# Nanobody design against an SDR family oxidoreductase

The target is an SDR family NAD(P)-dependent oxidoreductase from Actinomycetes.

Target sequence, possibly a single domain: MSRQASTWIITAASKGFGRALAEAALAAGDDVVAAVRRPESVVDLVHAYSDHFAVETFDASDSAGAPGLVRRTVDRFGHLDVVVDNAGRAIIGAAATDVTEPKRCAGWCS

Starting nanobody, numbered sequentially along the chain: QVQLVESGGGLVQAGASLRLSCAASGSELMHKVYSIGWYRQAPGKQRELVAAIDVVRRTINYADSVKGRFTISRDRAKNMVYLQMNSLKPEDTAVYYCNFKYYLDDEDKDSWGQGTQVTVSS

Folding the sequences together gives this model.
Amino acid sequence: MSRQASTWIITAASKGFGRALAEAALAAGDDVVAAVRRPESVVDLVHAYSDHFAVETFDASDSAGAPGLVRRTVDRFGHLDVVVDNAGRAIIGAAATDVTEPKRCAGWCS
Amino acid sequence: QVQLVESGGGLVQAGASLRLSCAASGSELMHKVYSIGWYRQAPGKQRELVAAIDVVRRTINYADSVKGRFTISRDRAKNMVYLQMNSLKPEDTAVYYCNFKYYLDDEDKDSWGQGTQVTVSS
């Protein structure tokens, strides 16, 4: 039984845990936006996953960029379900269907 | 190491067209390529961008001097990159180089072909 695809934002997705999580989500048929400082660092996932993988330049020290990142993710994929702040910022919430009912949180939900 | 070989250059009259080809081979690194492009170098000048595909952003950038006349394209299955050059002018005379940029070991790396001469006579 296939499940409904989820849409993820994952910060620091170029290496380590964030990378492994991005790969697992993509292999499960989900959509992933990697928010990284150097988009080139994940170009192999662009090659491998095409329309299911998007890359955003994102500086984790600049929380002012998070609402725009969320909005562009929803514009591209229709919804946002999971945010993983692997760069060490507090959060990590399931945002299932929240983009139609925005919640206020530390720059991630708008 | 991505190996690149250009072909398709030659001598043509102003107003003519040429198509350049670039074959990429031996490349276990193709999945790390983030930029694919053409550069040119005229005698006594620095090498300059002509056209490039930004793989990550899925955009194409052209030098102002060639917009509307040149078109970059690729055949991903054959590892081929093309430059269609229309309405050629004498100032397009240069050696044209294929370039792939890739990211490896936290460093940007380049591969260049040996170049193909394009000469446009007036």

All structures and binding effects here are model predictions, so experiments might show otherwise.

## 1. Tyr34Asn

Does the binder change Tyr34Asn enhance predicted affinity over the starting design?

Result: No, it diminishes it. In CDR1, Tyr34 rests against target Glu40 and Val43. With asparagine, no reliable binding position emerges, suggesting that the ring helps seat the binder. The start remains the working design.

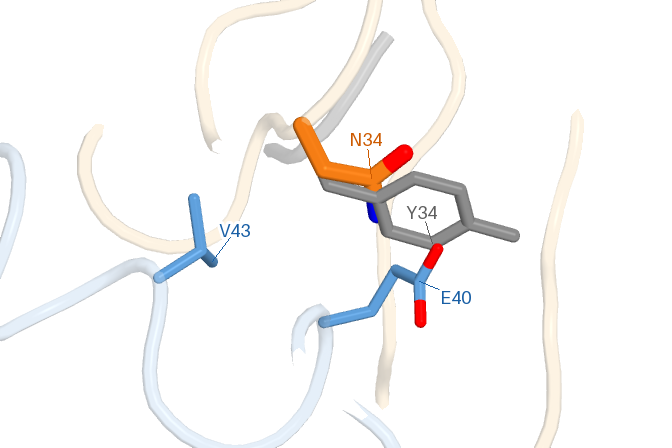
Tyr34Asn beside target Glu40 and Val43, with the old side chain gray, the new one orange and target residues blue. The close-ups each come from a single predicted structure, whose polar contacts are dashed; the discussion ignores those that don't recur across predictions.

## 2. His31Ser/Lys32Arg/Asp108Asn

Should you prioritize His31Ser/Lys32Arg/Asp108Asn when choosing binders to make?

Result: Yes, predicted binding rises. In CDR1, position 31 trades its backbone hydrogen bond and packing with target Asp44 for contact with target His47, while 32 still only grazes target Val43. In CDR3, Asp108 forms a salt bridge with target Arg38 but lies near the target's negative Glu40, whereas neutral Asn108 hydrogen-bonds to both. Relief of that repulsion may help, though no change is isolated. All three carry forward.

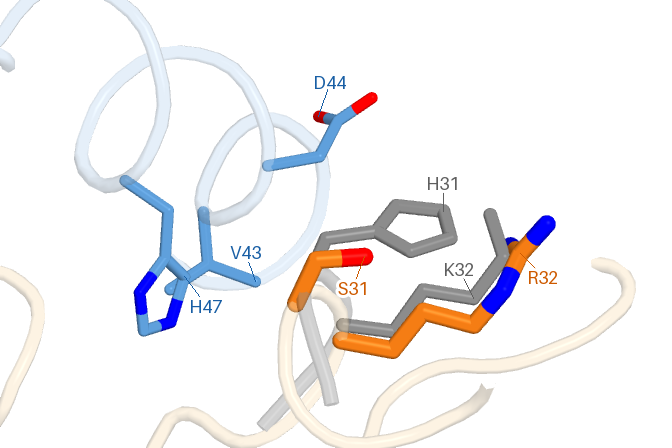
His31Ser/Lys32Arg with target Val43, Asp44 and His47.

## 3. Val56Ile

Does Val56Ile make the nanobody bind better?

Result: Yes, modelled binding goes up. In CDR2, Val56 sits against target Pro39, Val43 and Val55. Isoleucine keeps these contacts and reaches target Glu40, probably filling this largely hydrophobic patch more completely. Ile56 joins the working design.

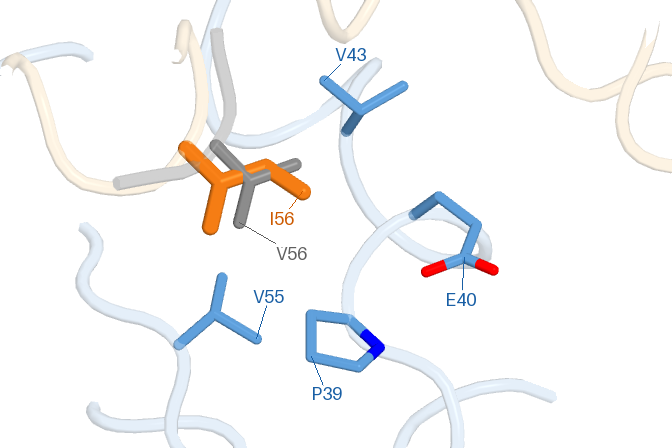
Val56Ile with target Pro39, Glu40, Val43 and Val55.

## 4. Ser31Phe/Tyr34Phe/Arg58Tyr

After Ser31Phe/Tyr34Phe/Arg58Tyr, does the binder attach better than before?

Result: No, it is predicted to attach about as before. Phe31 adds contact with target His47, and Phe34 preserves tyrosine's packing. In CDR2, Tyr58 retains hydrogen bonds to the backbone of target Ser50 and Phe53. It also lies against target Val46 and Arg76, removing a positive charge near the latter. However, binder Asn108 loses its hydrogen bond to target Glu40, so gains and losses may cancel. None is kept.

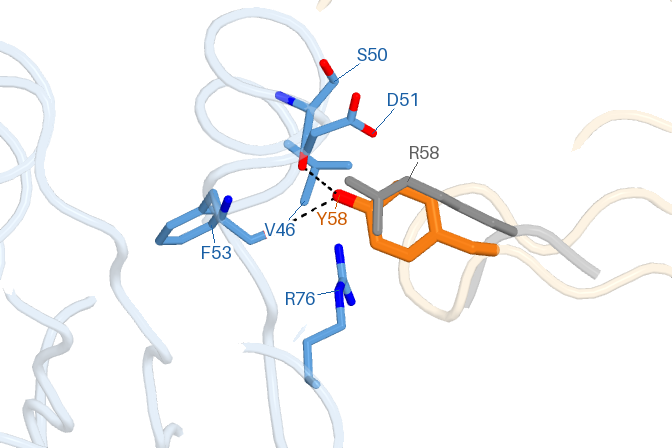
Arg58Tyr with target Val46, Ser50, Asp51, Phe53 and Arg76.

## 5. Arg32Lys

Say we engineer Arg32Lys into the binder: gain, loss or no real change?

Result: No real change in computed binding. Both positive side chains merely brush target Val43 and His47. This reversal suggests that variant 2 owes its gain to position 31, position 108 or both. Arg32 stays.

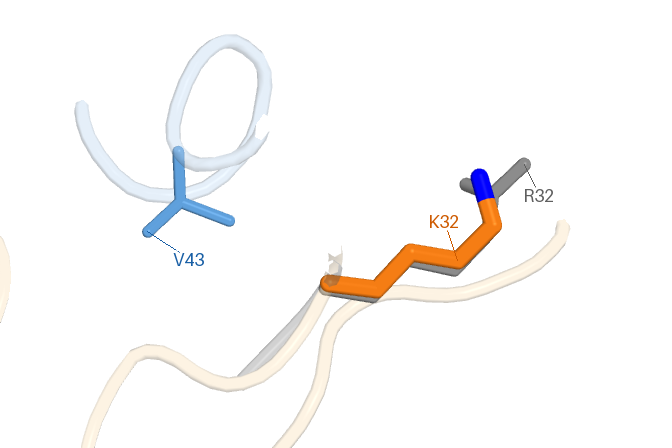
Arg32Lys with target Val43.

## 6. Tyr103Lys

Does the Tyr103Lys variant show enhanced affinity over the working design?

Result: No, predicted affinity is greatly diminished. In CDR3, Tyr103 covers target Arg38, Glu40 and Ser41 and hydrogen-bonds to that arginine. Lysine keeps only the glutamate contact, and its positive charge may be unwelcome near target Arg38. Tyr103 stays.

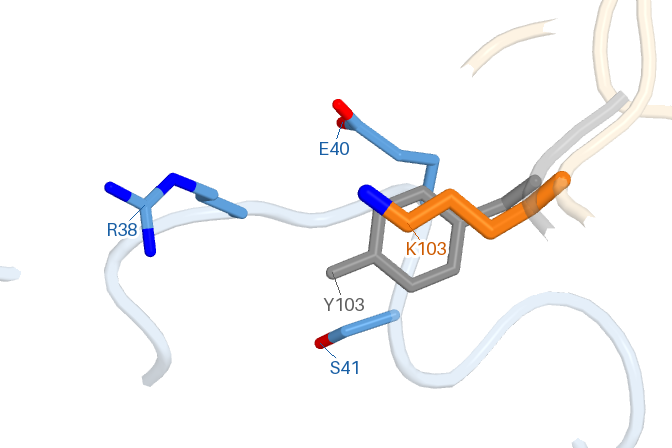
Tyr103Lys with target Arg38, Glu40 and Ser41.

## 7. Ser31Asn/Tyr34Asp/Asn108Tyr

Does Ser31Asn/Tyr34Asp/Asn108Tyr deserve priority for production?

Result: No, expected binding falls sharply. In the working design, Ser31 shares a backbone hydrogen bond with target Asp44, while Tyr34 and Asn108 both touch target Glu40. The variant cannot be placed with confidence, so its contacts are unknown. Replacing a ring with a negative charge beside that glutamate is one plausible cause. All three changes are dropped.

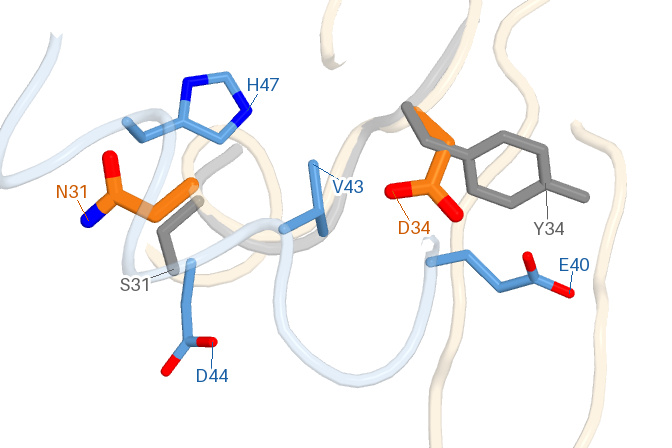
Ser31Asn/Tyr34Asp, overlaid on the working design's pose, with target Glu40, Val43, Asp44 and His47.

## 8. Tyr103Ser

Does Tyr103Ser improve binding to the target?

Result: No, predicted binding stays about the same. Serine packs less widely but still touches target Glu40 and hydrogen-bonds to target Arg38, while binder Asn108 loses its hydrogen bond to the glutamate. The ring thus seems dispensable, and lost bulk alone is unlikely to explain the lysine result. Tyr103 is retained.

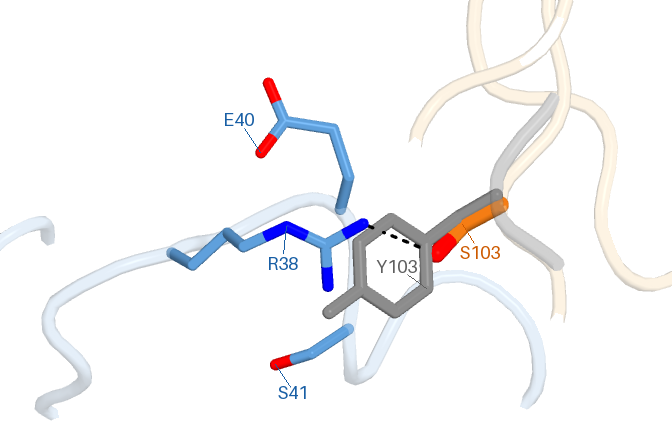
Tyr103Ser with target Arg38, Glu40 and Ser41.

## 9. Val33Ile/Val55Ala/Asp106Ala

With Val33Ile/Val55Ala/Asp106Ala, does the binder attach more firmly?

Result: No, it is modelled to attach less well. In CDR1, Ile33 keeps the backbone hydrogen bond to target His47. In CDR2, Ala55 gives up most of valine's packing against that histidine, which also loses a hydrogen bond with the backbone of binder Met30. In CDR3, Ala106 forfeits the salt bridge to target Lys15. Any of these losses could contribute, and the variant is set aside.

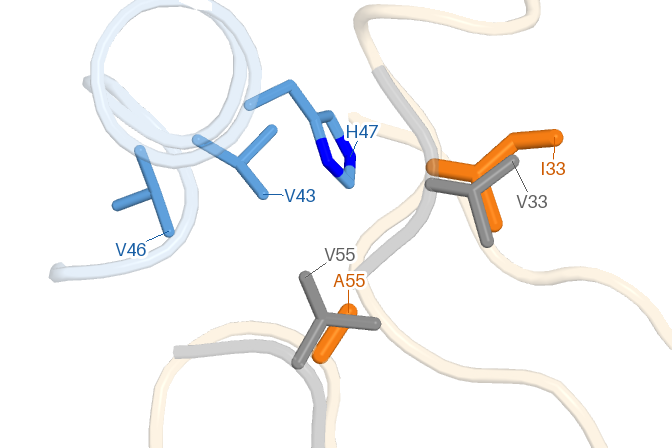
Val33Ile/Val55Ala with target Val43, Val46 and His47.

## 10. Tyr34Thr/Tyr103Asn/Asp106Tyr

Suppose we introduce Tyr34Thr/Tyr103Asn/Asp106Tyr: gain, loss or no real change?

Result: A loss in predicted binding. Thr34 reaches only target Val43, and Asn103 only target Glu40. Tyr106 exchanges the salt bridge with target Lys15 for packing against target Arg38, and binder Asn108 lets go of target Glu40. Thinner coverage of that glutamate may matter, but the effects cannot be separated. The working design stands.

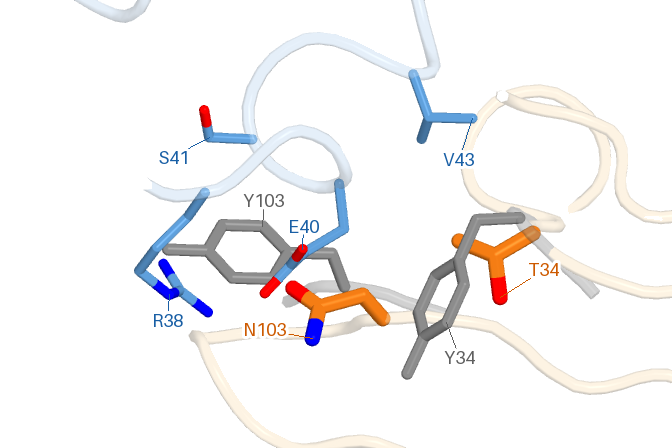
Tyr34Thr/Tyr103Asn with target Arg38, Glu40, Ser41 and Val43.

## 11. Ser31Asn

Is affinity enhanced in the Ser31Asn variant?

Result: No, computed affinity is comparable. Asparagine keeps the backbone hydrogen bond to target Asp44 and adds packing there and on target His47, without evident benefit. Its tolerance here points to the other two changes as the trouble in variant 7. Ser31 stays.

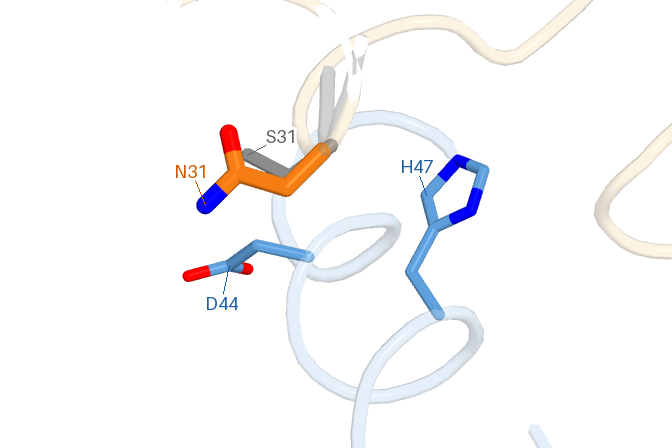
Ser31Asn with target Asp44 and His47.

## 12. Arg57Phe

Should Arg57Phe move up the list of binders to make?

Result: Yes, predicted binding rises. In CDR2, Arg57 only skims target Pro39 and Thr57, whereas phenylalanine settles against the proline. Aromatic rings often pack well on proline rings, which may explain the gain. Phe57 joins the working design.

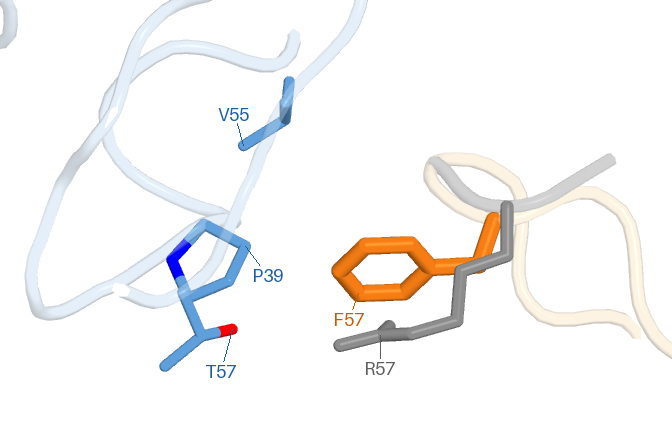
Arg57Phe with target Pro39, Val55 and Thr57.

## 13. Tyr103His

Does Tyr103His make the nanobody bind better?

Result: No, modelled binding holds about level. Histidine keeps contact with target Glu40 and Ser41 but not target Arg38. Binder Asp106 gains a salt bridge to that arginine, perhaps compensating. The change is not adopted.

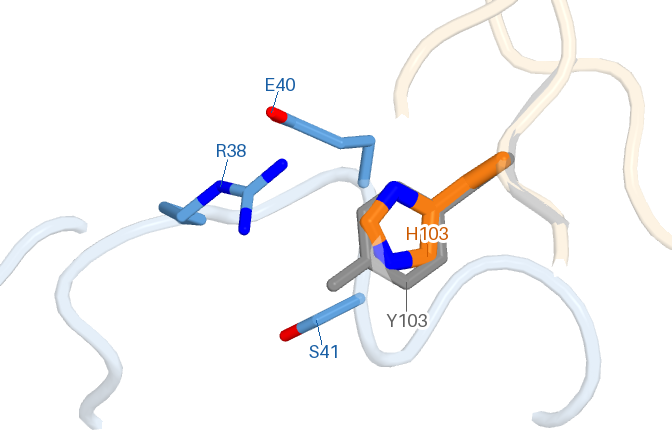
Tyr103His with target Arg38, Glu40 and Ser41.

## 14. Tyr34Arg/Phe57Leu/Arg58Tyr

Does the binder attach better after Tyr34Arg/Phe57Leu/Arg58Tyr?

Result: No, it is predicted to attach far less well. Beforehand, Tyr34 contacts target Glu40 and Val43, Phe57 meets target Pro39, and Arg58 forms a salt bridge with target Asp51. The variant has no dependable bound arrangement, so new contacts cannot explain the drop. Losing the rings at 34 and 57 is a reasonable suspect, given the single changes there. Nothing carries forward.

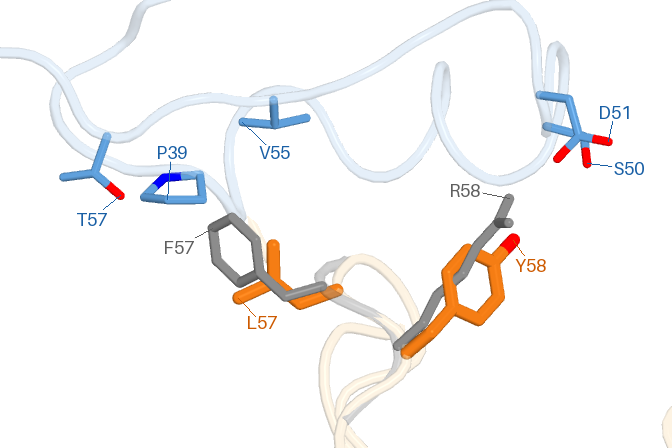
Phe57Leu/Arg58Tyr, overlaid on the working design's pose, with target Pro39, Ser50, Asp51, Val55 and Thr57.

## 15. Tyr34Ala

Say we build in Tyr34Ala: gain, loss or no real change?

Result: A loss in computed binding. Tyrosine spans target Glu40 and Val43, but alanine scarcely reaches the valine. Since no charge is introduced, missing packing is the likely cause. Tyr34 stays.

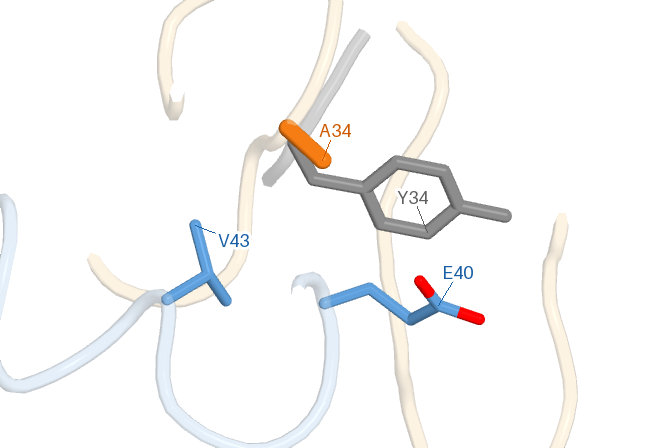
Tyr34Ala with target Glu40 and Val43.

## 16. Thr59Glu/Tyr103His/Lys109Tyr

Does Thr59Glu/Tyr103His/Lys109Tyr enhance affinity over the working design?

Result: No, predicted affinity is comparable. Binder positions 59 in CDR2 and 109 in CDR3 make no consistent target contact before or after. His103 again touches target Glu40 and Ser41 but not Arg38, while binder Asp106 gains a backbone hydrogen bond to that arginine. The working design is unchanged.

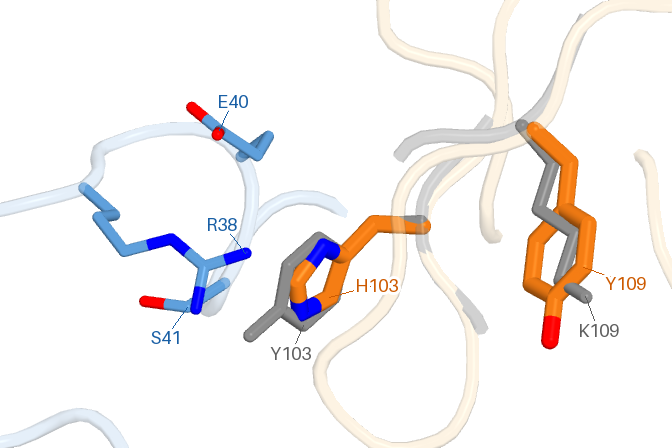
Tyr103His/Lys109Tyr with target Arg38, Glu40 and Ser41.

## What this target wants from a binder

The best design carries His31Ser/Lys32Arg/Val56Ile/Arg57Phe/Asp108Asn. It is predicted to bind far better than the start, with moderate confidence in its interface.

Final sequence: QVQLVESGGGLVQAGASLRLSCAASGSELMSRVYSIGWYRQAPGKQRELVAAIDVIFRTINYADSVKGRFTISRDRAKNMVYLQMNSLKPEDTAVYYCNFKYYLDDENKDSWGQGTQVTVSS

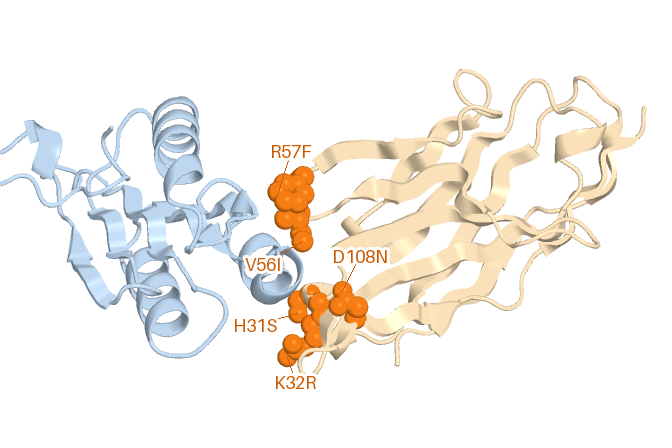
The final complex, with the target pale blue, the binder pale orange and side chains that differ from the start as orange spheres.

The predictions favor hydrophobic coverage around target Pro39, Val43 and Val55, supplied by binder Ile56, Phe57 and an aromatic ring at 34. Beside target Arg38 and Glu40, they favor neutral polar partners: Asn108, though never tested alone, and tyrosine, serine or histidine at 103. Binder Val55 and Asp106, the latter paired with target Lys15, appear worth keeping, although they are changed only in combinations. Binder positions 31 and 32 tolerate some variation.

The predictions argue against lysine at binder position 103 and against removing the ring at 34, since every variant lacking it fares worse.